Binder substitutions against a Sphingomonas DOMON-like protein

The target is a DOMON-like domain-containing protein from an unclassified Sphingomonas, possibly one domain of it.

Target sequence: MSSLRPHSETLPVAAMSLSVSAIRTLNLMTLGYRIDGDAGAIVFPKLATGERRDGLWQTTCFEVFIQPAGVIGYHEFNFSPSTDWASYSFDAHRAGMRDAPGVPMIERTADGMNVTVDLSAYPDLADVDWHVGLTTVIEEKDGTKSYWALKHPEGAPDFHDATCFALELPAVG

Starting minibinder sequence: MKKSKKTKRKENRKIYKGVVKIFRQLLKEFLELRKKITDVDEYQKELKKYSDLFRATLEALKKYQQ

Modelled complex:
């Protein structure tokens, strides 16, 4: 489990802490997002049927960024507590954005969310180490939004800053 | 017959890869099944069943990781 930190410019109002586990099994990725504390203050979208949707990050949304080692481009997944999702590929920082494959299985739990995704649909992720960003948007019922990550850049929140993809998931050897 | 540590590790890696293949097949089965489910409650019930299987499979994988 890795602890996420709220960005200093977007502190939560309710007392909470976030942690994430990320496990690589060949090209499978499994994620466990956990919220401890006053989760009752958080806006959780209603359960749905696991469909791709854009704009999920506008409310509470769990995310992962995956960059193959030695490459500038990266992939982003958004996982909603509704179990809806989206994924995108980028050629560089916020550039060349396009829809990407890899339908995840998302299970909402009492204290967070479990995700499984088969990344074998991504040829550039095969047989290389991954640099991973773990991030979350939290919306509280009072409208407060806080942005959480393993590592934040200087200045404003920027989940796409690859210097902040601080978790390494090595290719198995 | 006596097996070396290297032979046991090689066998464990083979079993590990086989278990991962089963895991991927179950995920694929779930993803095909979800296409046929339009009711939210039914979808969430099926999702729970597969999630439980995946957790059990992940625990089993730990035995063969070295």
């Amino acid at each position: 489990m890795s602890s996420l930190r709220p960005h200093s410019e977007t502190l939560p109002v309710a007392a909470m802490s976030l942690s994430v586990s990320a496990i690589r099994t060949l090209n499978l990725m499994t994620l466990g997002y956990r919220i401890d504390g006053d989760a009752g203050a958080i806006v959780f979208p209603k359960l749905a049927t696991g469909e791709r949707r854009d704009g999920l990050w506008q409310t509470t949304c769990f995310e992962v960024f995956i960059q193959p080692a030695g490459v500038i481009g990266y992939h982003e997944f958004n996982f909603s507590p509704s179990t809806d999702w989206a994924s995108y590929s980028f050629d560089a920082h916020r550039a060349g954005m396009r829809d990407a494959p890899g339908v995840p299985m998302i299970e909402r739990t009492a204290d967070g969310m479990n995700v499984t995704v088969d990344l074998s649909a991504y040829p550039d992720l095969a047989d290389v180490d991954w640099h991973v960003g773990l991030t979350t948007v939290i919306e509280e019922k009072d409208g407060t939004k806080s942005y959480w990550a393993l590592k934040h850049p200087e200045g404003a929140p920027d989940f796409h800053d690859a210097t902040c993809f601080a978790l390494e998931l090595p290719a198995v050897g | 017959m006596k097996k070396s540590k290297k032979t046991k590790r090689k066998e464990n890696r083979k079993i590990y890869k086989g278990v991962v293949k089963i895991f991927r097949q179950l995920l694929k089965e779930f993803l095909e099944l979800r296409k046929k489910i339009t009711d939210v409650d039914e979808y969430q019930k099926e999702l729970k069943k597969y999630s439980d299987l995946f957790r059990a499979t992940l625990e089993a994988l730990k035995k063969y990781q070295q």

Every structure and outcome here reflects a computed view of the interface, not a laboratory measurement.

Mutant 1. L47M changes a leucine in the binder's second helix that rests on the target's strand residues M105, I106 and E107. Judged against the starting design, the predicted effect on binding is a large improvement. The methionine keeps M105 and I106 but leaves E107, while the binder's F23 gains the target's M105 and other first-helix contacts shift. A flexible, unbranched side chain may let both helices settle better on the strands. L47M is carried forward.

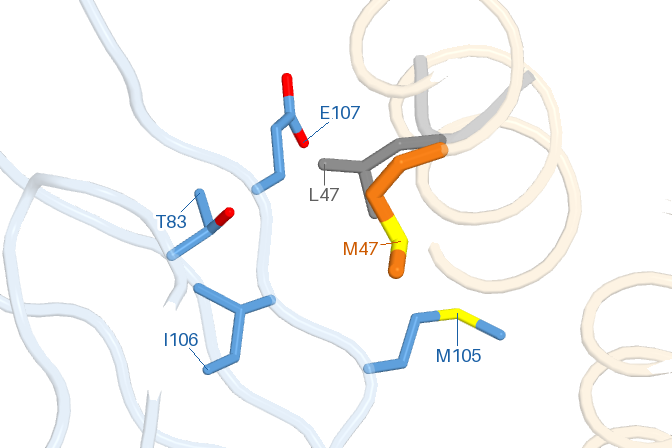
L47M beside the target's M105, I106 and E107, with the old side chain gray, the new one orange and target residues blue. Throughout, dashed lines are the polar contacts of just the one model drawn; some don't hold up in repeat predictions, and the text doesn't count them.

Mutant 2. K17L replaces a first-helix lysine that lies against the target's loop residue L26. Here is the takeaway: predicted binding deteriorates. The leucine only grazes L26, and the binder's Y16 and V19 lose the target's T25. Lysine's long carbon chain probably reaches a surface that the shorter, branched leucine cannot cover, so K17 stays.

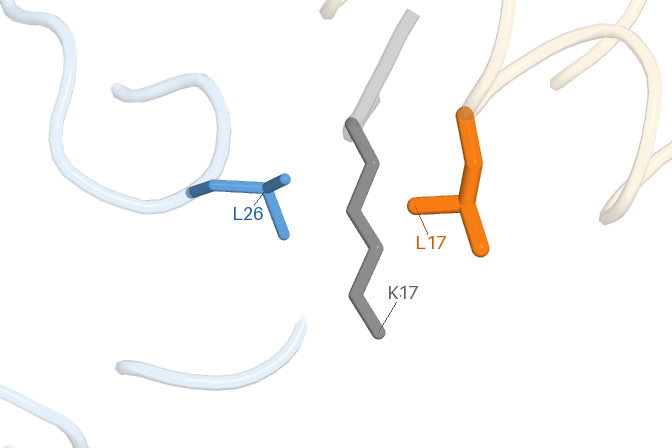
K17L next to the target's L26.

Mutant 3. R34F+L58F alters both helices. The binder's R34 hydrogen-bonds to the target's backbone at T49 and G50 and forms a salt bridge with E51, while L58 just brushes the target's T30. With these substitutions, modelled binding appears greatly diminished. No reliable bound arrangement emerges. Phenylalanine can supply neither arginine's hydrogen bonds nor its charge, a plausible cause, although added bulk at 58 could also contribute. Neither substitution is kept.

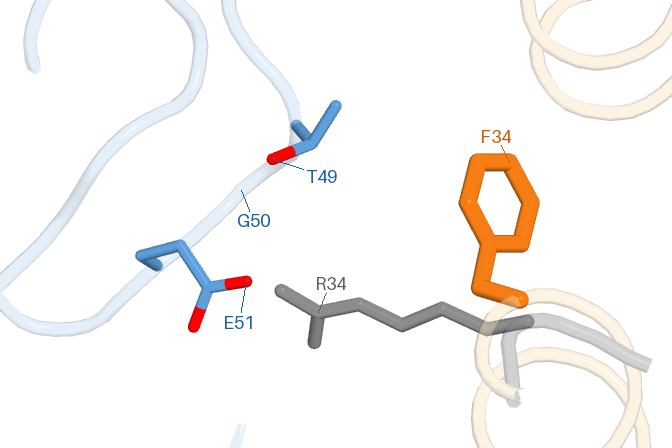
R34F, with the mutant laid onto the earlier design's pose, near the target's T49, G50 and E51.

Mutant 4. Q44V changes a second-helix glutamine that touches the target's L47 and hydrogen-bonds to its T83 and the backbone of A48. The substitution is predicted to weaken binding sharply. Valine retains the L47 contact but makes neither hydrogen bond. Short and branched close to the backbone, it probably lacks the reach this site needs, and it also suits helices poorly. Q44 remains.

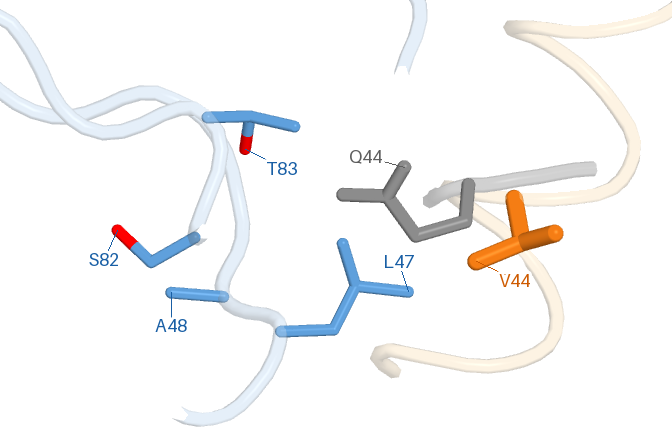
Q44V among the target's L47, A48, S82 and T83.

Mutant 5. L27F enlarges a first-helix leucine that sits on the target's M105. Following this substitution, computed binding is reduced. The ring reaches the target's T116 and D118 as well as M105, but the binder's Y16 and V19 come away from T25, and Y16 from L26 too. Extra bulk mid-helix may lever the earlier turns off the target, so the leucine is retained.

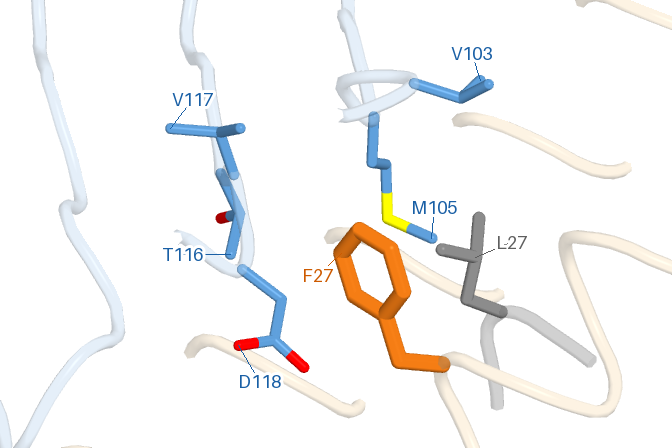
L27F with the target's M105, T116 and D118.

Mutant 6. Y43Q replaces a second-helix tyrosine lying over the target's loop at T49 and G50. Set beside the best design so far, the mutant is expected to bind about equally well. The glutamine barely meets the target's A48 and T49, and the binder's Q44 loses its hydrogen bonds, while its L31 gains the target's V103. The ring seems dispensable here, perhaps because contacts elsewhere compensate. With nothing gained, Y43 stays.

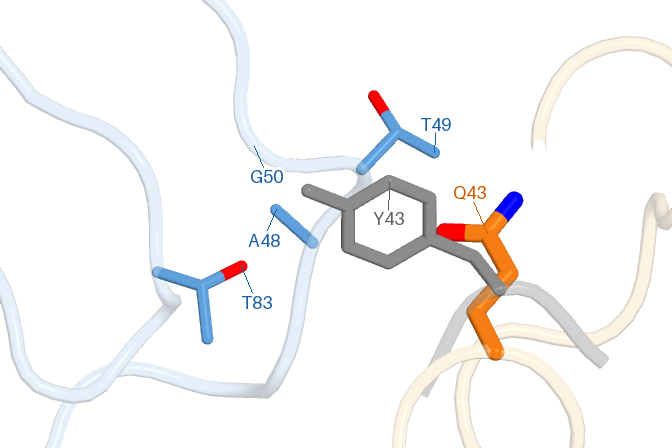
Y43Q by the target's A48, T49 and G50.

Mutant 7. Y16F removes the hydroxyl from a first-helix tyrosine that contacts the target's T25 and L26. Judged against the best design so far, the predicted effect on binding is a reduction. The ring still touches both residues, but the binder's V19, V20 and F23 lose the target's T25, L28 and M105, respectively, as other contacts form farther along. The hydroxyl has no identified partner, so why it matters is unclear. Y16 is kept.

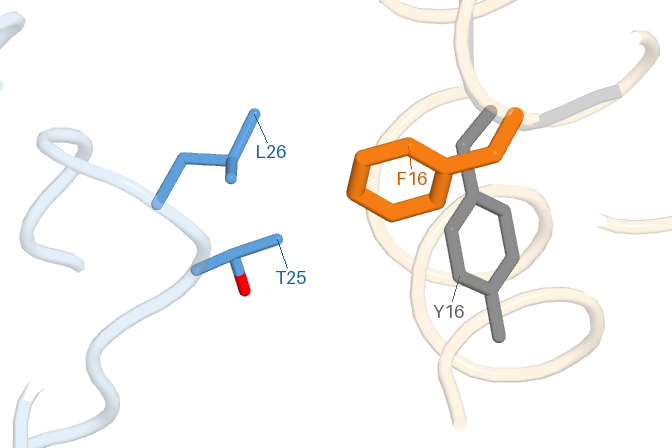
Y16F, with the old binder laid onto the new pose, at the target's T25 and L26.

Mutant 8. R9Q+V40Y pairs a change at the first helix's R9, which has no stable target contact, with one at the second helix's V40, which nestles against the target's L47 and A48. The takeaway is that predicted binding deteriorates badly. The model cannot place this binder with confidence. Tyrosine may be too large for the space beside the loop, but the pair does not separate that from the loss of R9. Both are discarded.

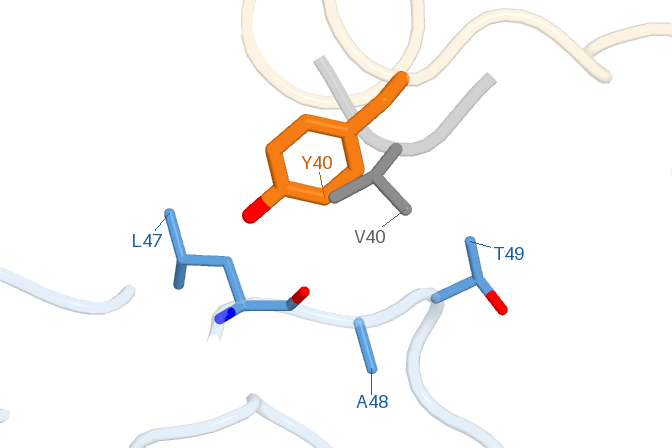
V40Y, with the mutant laid onto the earlier design's pose, near the target's L47, A48 and T49.

Mutant 9. Q44M+F54W changes two second-helix residues: Q44, which touches the target's L47 and bonds to A48 and T83, and F54, which covers the target's L28 and T116. In their presence, modelled binding appears essentially unaffected. Methionine lies against L47 and T83 without hydrogen bonds, while tryptophan adds the target's M105 and a hydrogen bond to T116. Methionine's length may let it stand in for glutamine, or a gain at 54 may mask a loss at 44. The pair is not adopted.

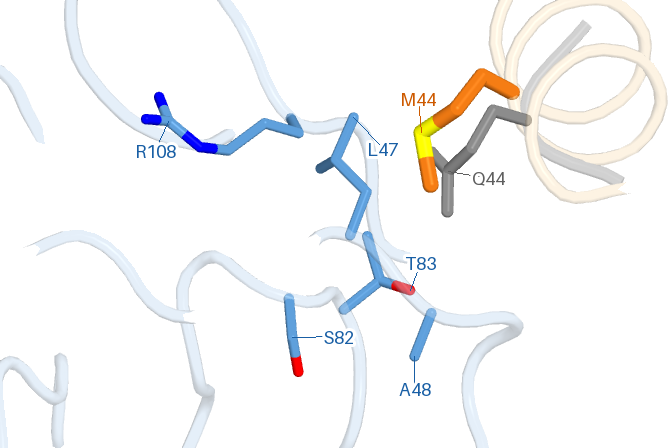
Q44M amid the target's L47, A48, S82 and T83.

Mutant 10. R13M replaces a first-helix arginine that only skims the target's L26. This is predicted to leave binding about unchanged. Methionine makes fuller contact with L26, but a little more nonpolar contact at the rim of the interface seems to count for little. R13 stays.

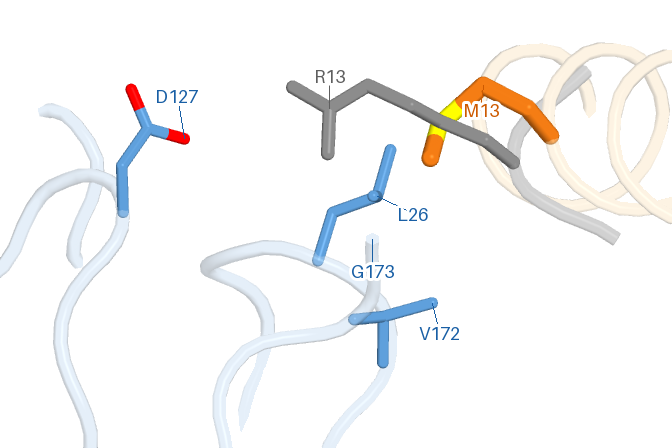
R13M near the target's L26, D127 and V172.

Mutant 11. R13A cuts the same arginine, with its slight touch on the target's L26, back to a methyl group. After the substitution, computed binding is much as before. Alanine has no lasting contact with the target, which suggests that neither the length nor the charge of R13 contributes much. The best design so far stands.

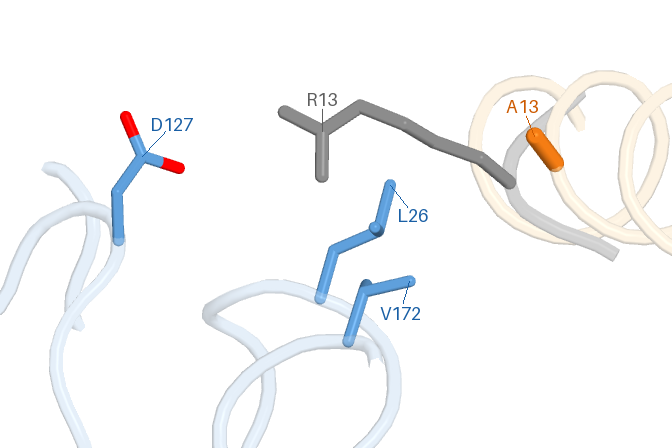
R13A in the vicinity of the target's L26, D127 and V172.

Mutant 12. R34M+Q44N alters the binder's R34, which engages the target's T49, G50 and E51, and Q44, which bonds to its A48 and T83. Compared with the best design so far, this mutant is expected to bind far more weakly. Its position on the target is uncertain. Methionine removes the charge at 34 and asparagine shortens the reach at 44, so either or both could release the target's loop. Neither goes forward.

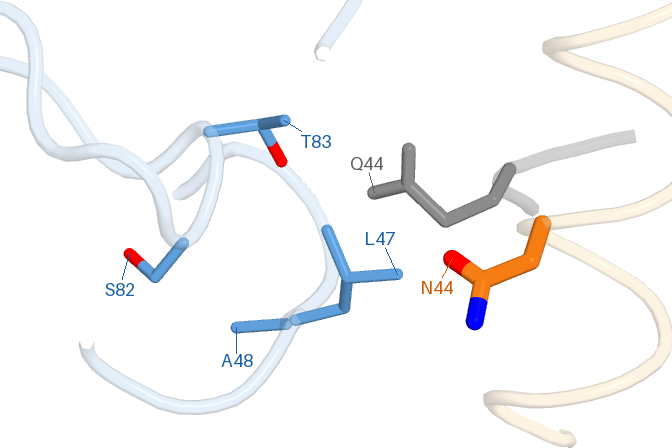
Q44N, with the mutant laid onto the earlier design's pose, by the target's L47, A48 and T83.

Mutant 13. Y16F+G18A again changes the binder's tyrosine on the target's T25 and L26, and adds a methyl group at nearby G18, which makes no regular target contact. The predicted effect on binding, against the best design so far, is a large reduction. F16 now holds only L26, and A18 stays clear of the target. The drop exceeds that of Y16F alone, suggesting that G18A adds a cost in this combination, though it has no contact to explain one. Both are dropped.

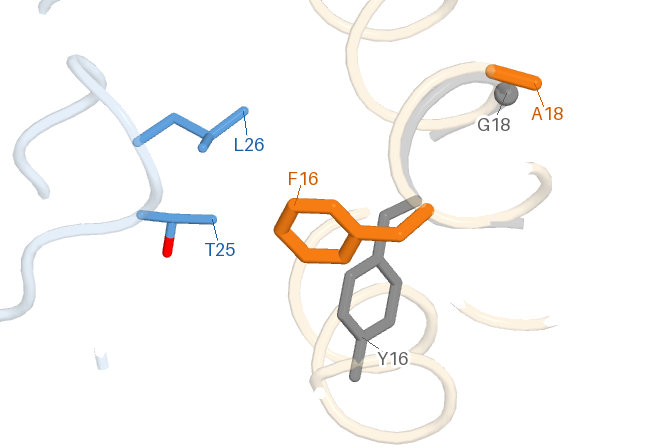
Y16F+G18A, with the old binder laid onto the new pose, beside the target's T25 and L26.

Mutant 14. V19T+Y43F makes the binder's V19, which touches the target's T25, more polar, and removes the hydroxyl from Y43, which covers the target's T49 and G50. The takeaway here is that predicted binding declines. F43 preserves the loop contacts, whereas T19 scarcely reaches T25. Since position 43 tolerates even glutamine, lost nonpolar contact at 19 is the likelier cause, although it is not tested alone. The pair is set aside.

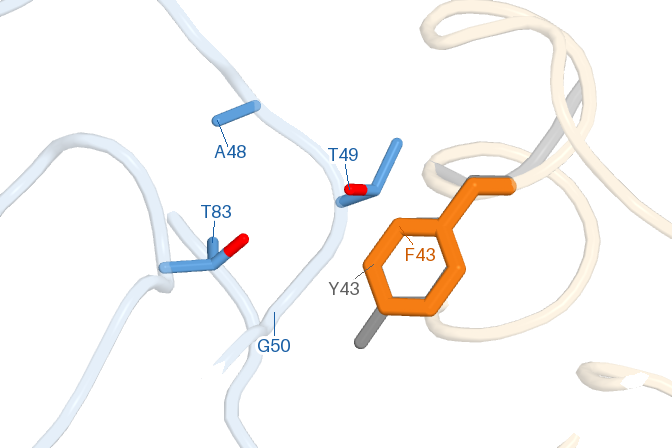
Y43F over the target's A48, T49 and G50.

Mutant 15. R9N replaces the arginine early in the binder's first helix that has no steady partner on the target. With asparagine there, modelled binding appears diminished. N9 makes no steady contact either, while the binder's V19 and Y50 lose the target's T25 and M105. Direct contacts at 9 cannot explain this; reduced helix stability or the lost positive charge might. R9 is retained.

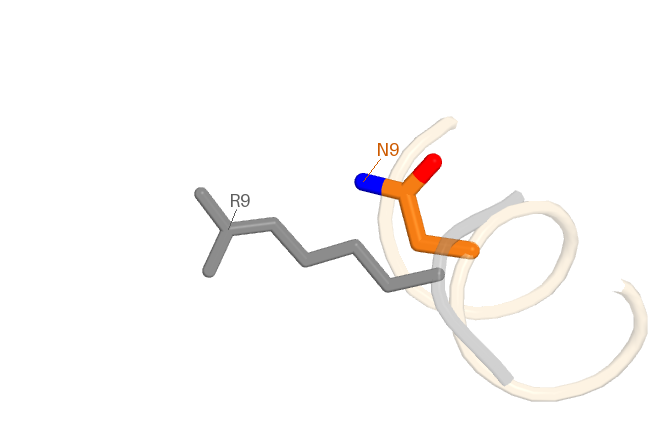
R9N, with the old binder laid onto the new pose and no target residue close enough to draw.

Mutant 16. R13K exchanges the binder's arginine at the edge of the target's L26 for another positive residue. The substitution leaves predicted binding about the same. Lysine grazes L26 just as lightly, consistent with a peripheral position that also accepts methionine and alanine. It is not carried forward.

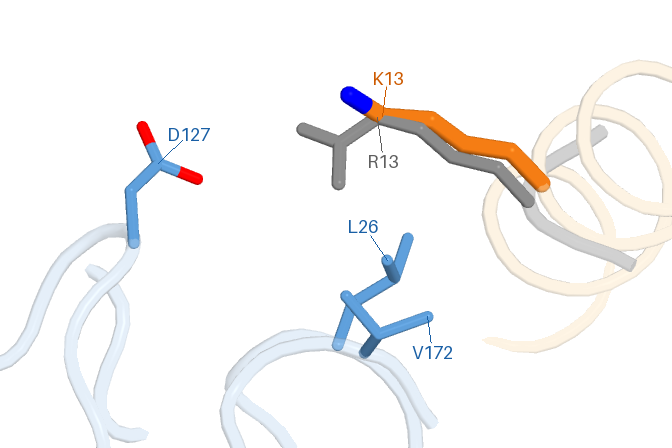
R13K close to the target's L26, D127 and V172.

Mutant 17. R34K+R55M replaces two binder arginines: R34, which bonds to the target's T49, G50 and E51, and the second helix's R55, which forms a salt bridge with the target's E107. Following these substitutions, computed binding is enhanced. Lysine preserves the backbone hydrogen bonds and the E51 salt bridge. Methionine gives up E107 to lie on the target's strand residues T30 and N114, and the binder's L31 regains V103. The new packing may outweigh the lost salt bridge, as the binder's K48 and S51 still engage E107, but neither substitution is isolated. Both join L47M in the best design so far.

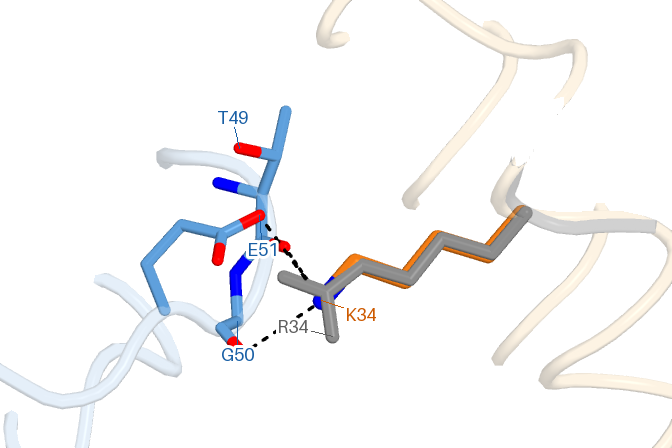
R34K facing the target's T49, G50 and E51.

Mutant 18. Y43Q+S51R changes the binder's tyrosine on the target's T49 and G50, together with the second helix's S51, which touches the target's M105 and hydrogen-bonds to E107. Against the updated best design so far, this mutant is expected to bind more weakly. R51 forms a salt bridge with E107 and reaches the target's N114, but Q43 barely touches the loop and the binder's Q44 loses its hydrogen bonds. Y43Q alone is neutral in the earlier background, so suspicion falls on arginine's bulk, or on the combination. Neither is kept.

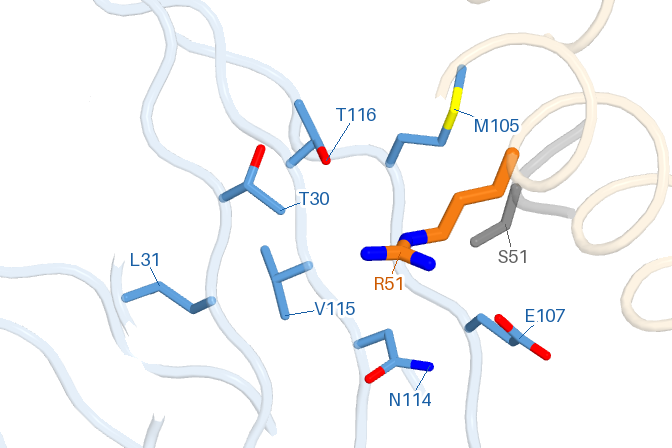
S51R among the target's M105, E107, N114 and T116.

Mutant 19. Q44N+S51R shortens the binder's glutamine that bonds to the target's A48 and T83, and enlarges the serine at the target's M105 and E107. Judged against the best design so far, the predicted effect on binding is a severe reduction. No trustworthy bound pose is found. This fits a need for length at 44 and for a small residue at 51, though their shares cannot be separated. Both are rejected.

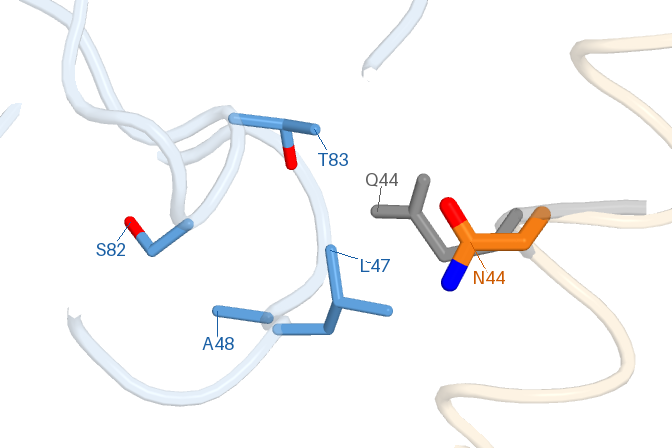
Q44N alongside the target's L47, A48, S82 and T83.

The best design overall is mutant 17, carrying R34K+L47M+R55M. It has a confidently modelled interface and is predicted to bind far better than the starting design.

Final sequence: MKKSKKTKRKENRKIYKGVVKIFRQLLKEFLELKKKITDVDEYQKEMKKYSDLFMATLEALKKYQQ

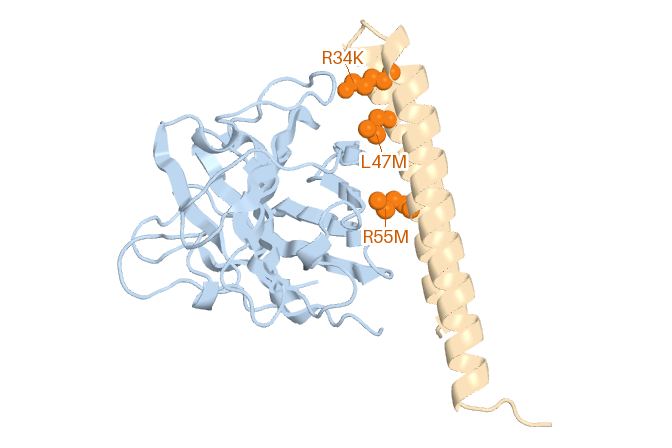
The whole final complex, with the target pale blue, the binder pale orange and side chains that differ from the start as orange spheres.

The predictions favor a binder that covers the target's strands around L28, M105 and T116 with nonpolar side chains. Methionine at binder position 47, against the target's M105 and I106, gives the clearest gain. The binder's F23, L27 and F54 complete this core, with leucine preferred to phenylalanine at 27. Methionine at 55, on the target's T30 and N114, is favored together with lysine at 34. The binder's R24 pairs with the target's D118 throughout the best designs, though no substitution tests it.

Along the target's loop from L47 to E51, the predictions favor a positive hydrogen-bond donor at binder position 34, a compact valine at 40 and a long, unbranched residue at 44, with glutamine best supported. A small serine at 51 seems to suit the target's E107. The evidence at 34, 40 and 51 comes only from paired substitutions. At the target's T25 and L26, the binder's Y16, K17 and probably V19 are worth preserving, as are R9 and perhaps G18 despite their lack of contacts. Position 13 is permissive, and 43 has some latitude.

The changes to avoid, on these predictions, are shortening 44, removing the charge at 34 and adding bulk at 27 or, less certainly, at 40 and 51. A new contact or salt bridge is no guarantee of better predicted binding when the rest of the binder shifts to accommodate it.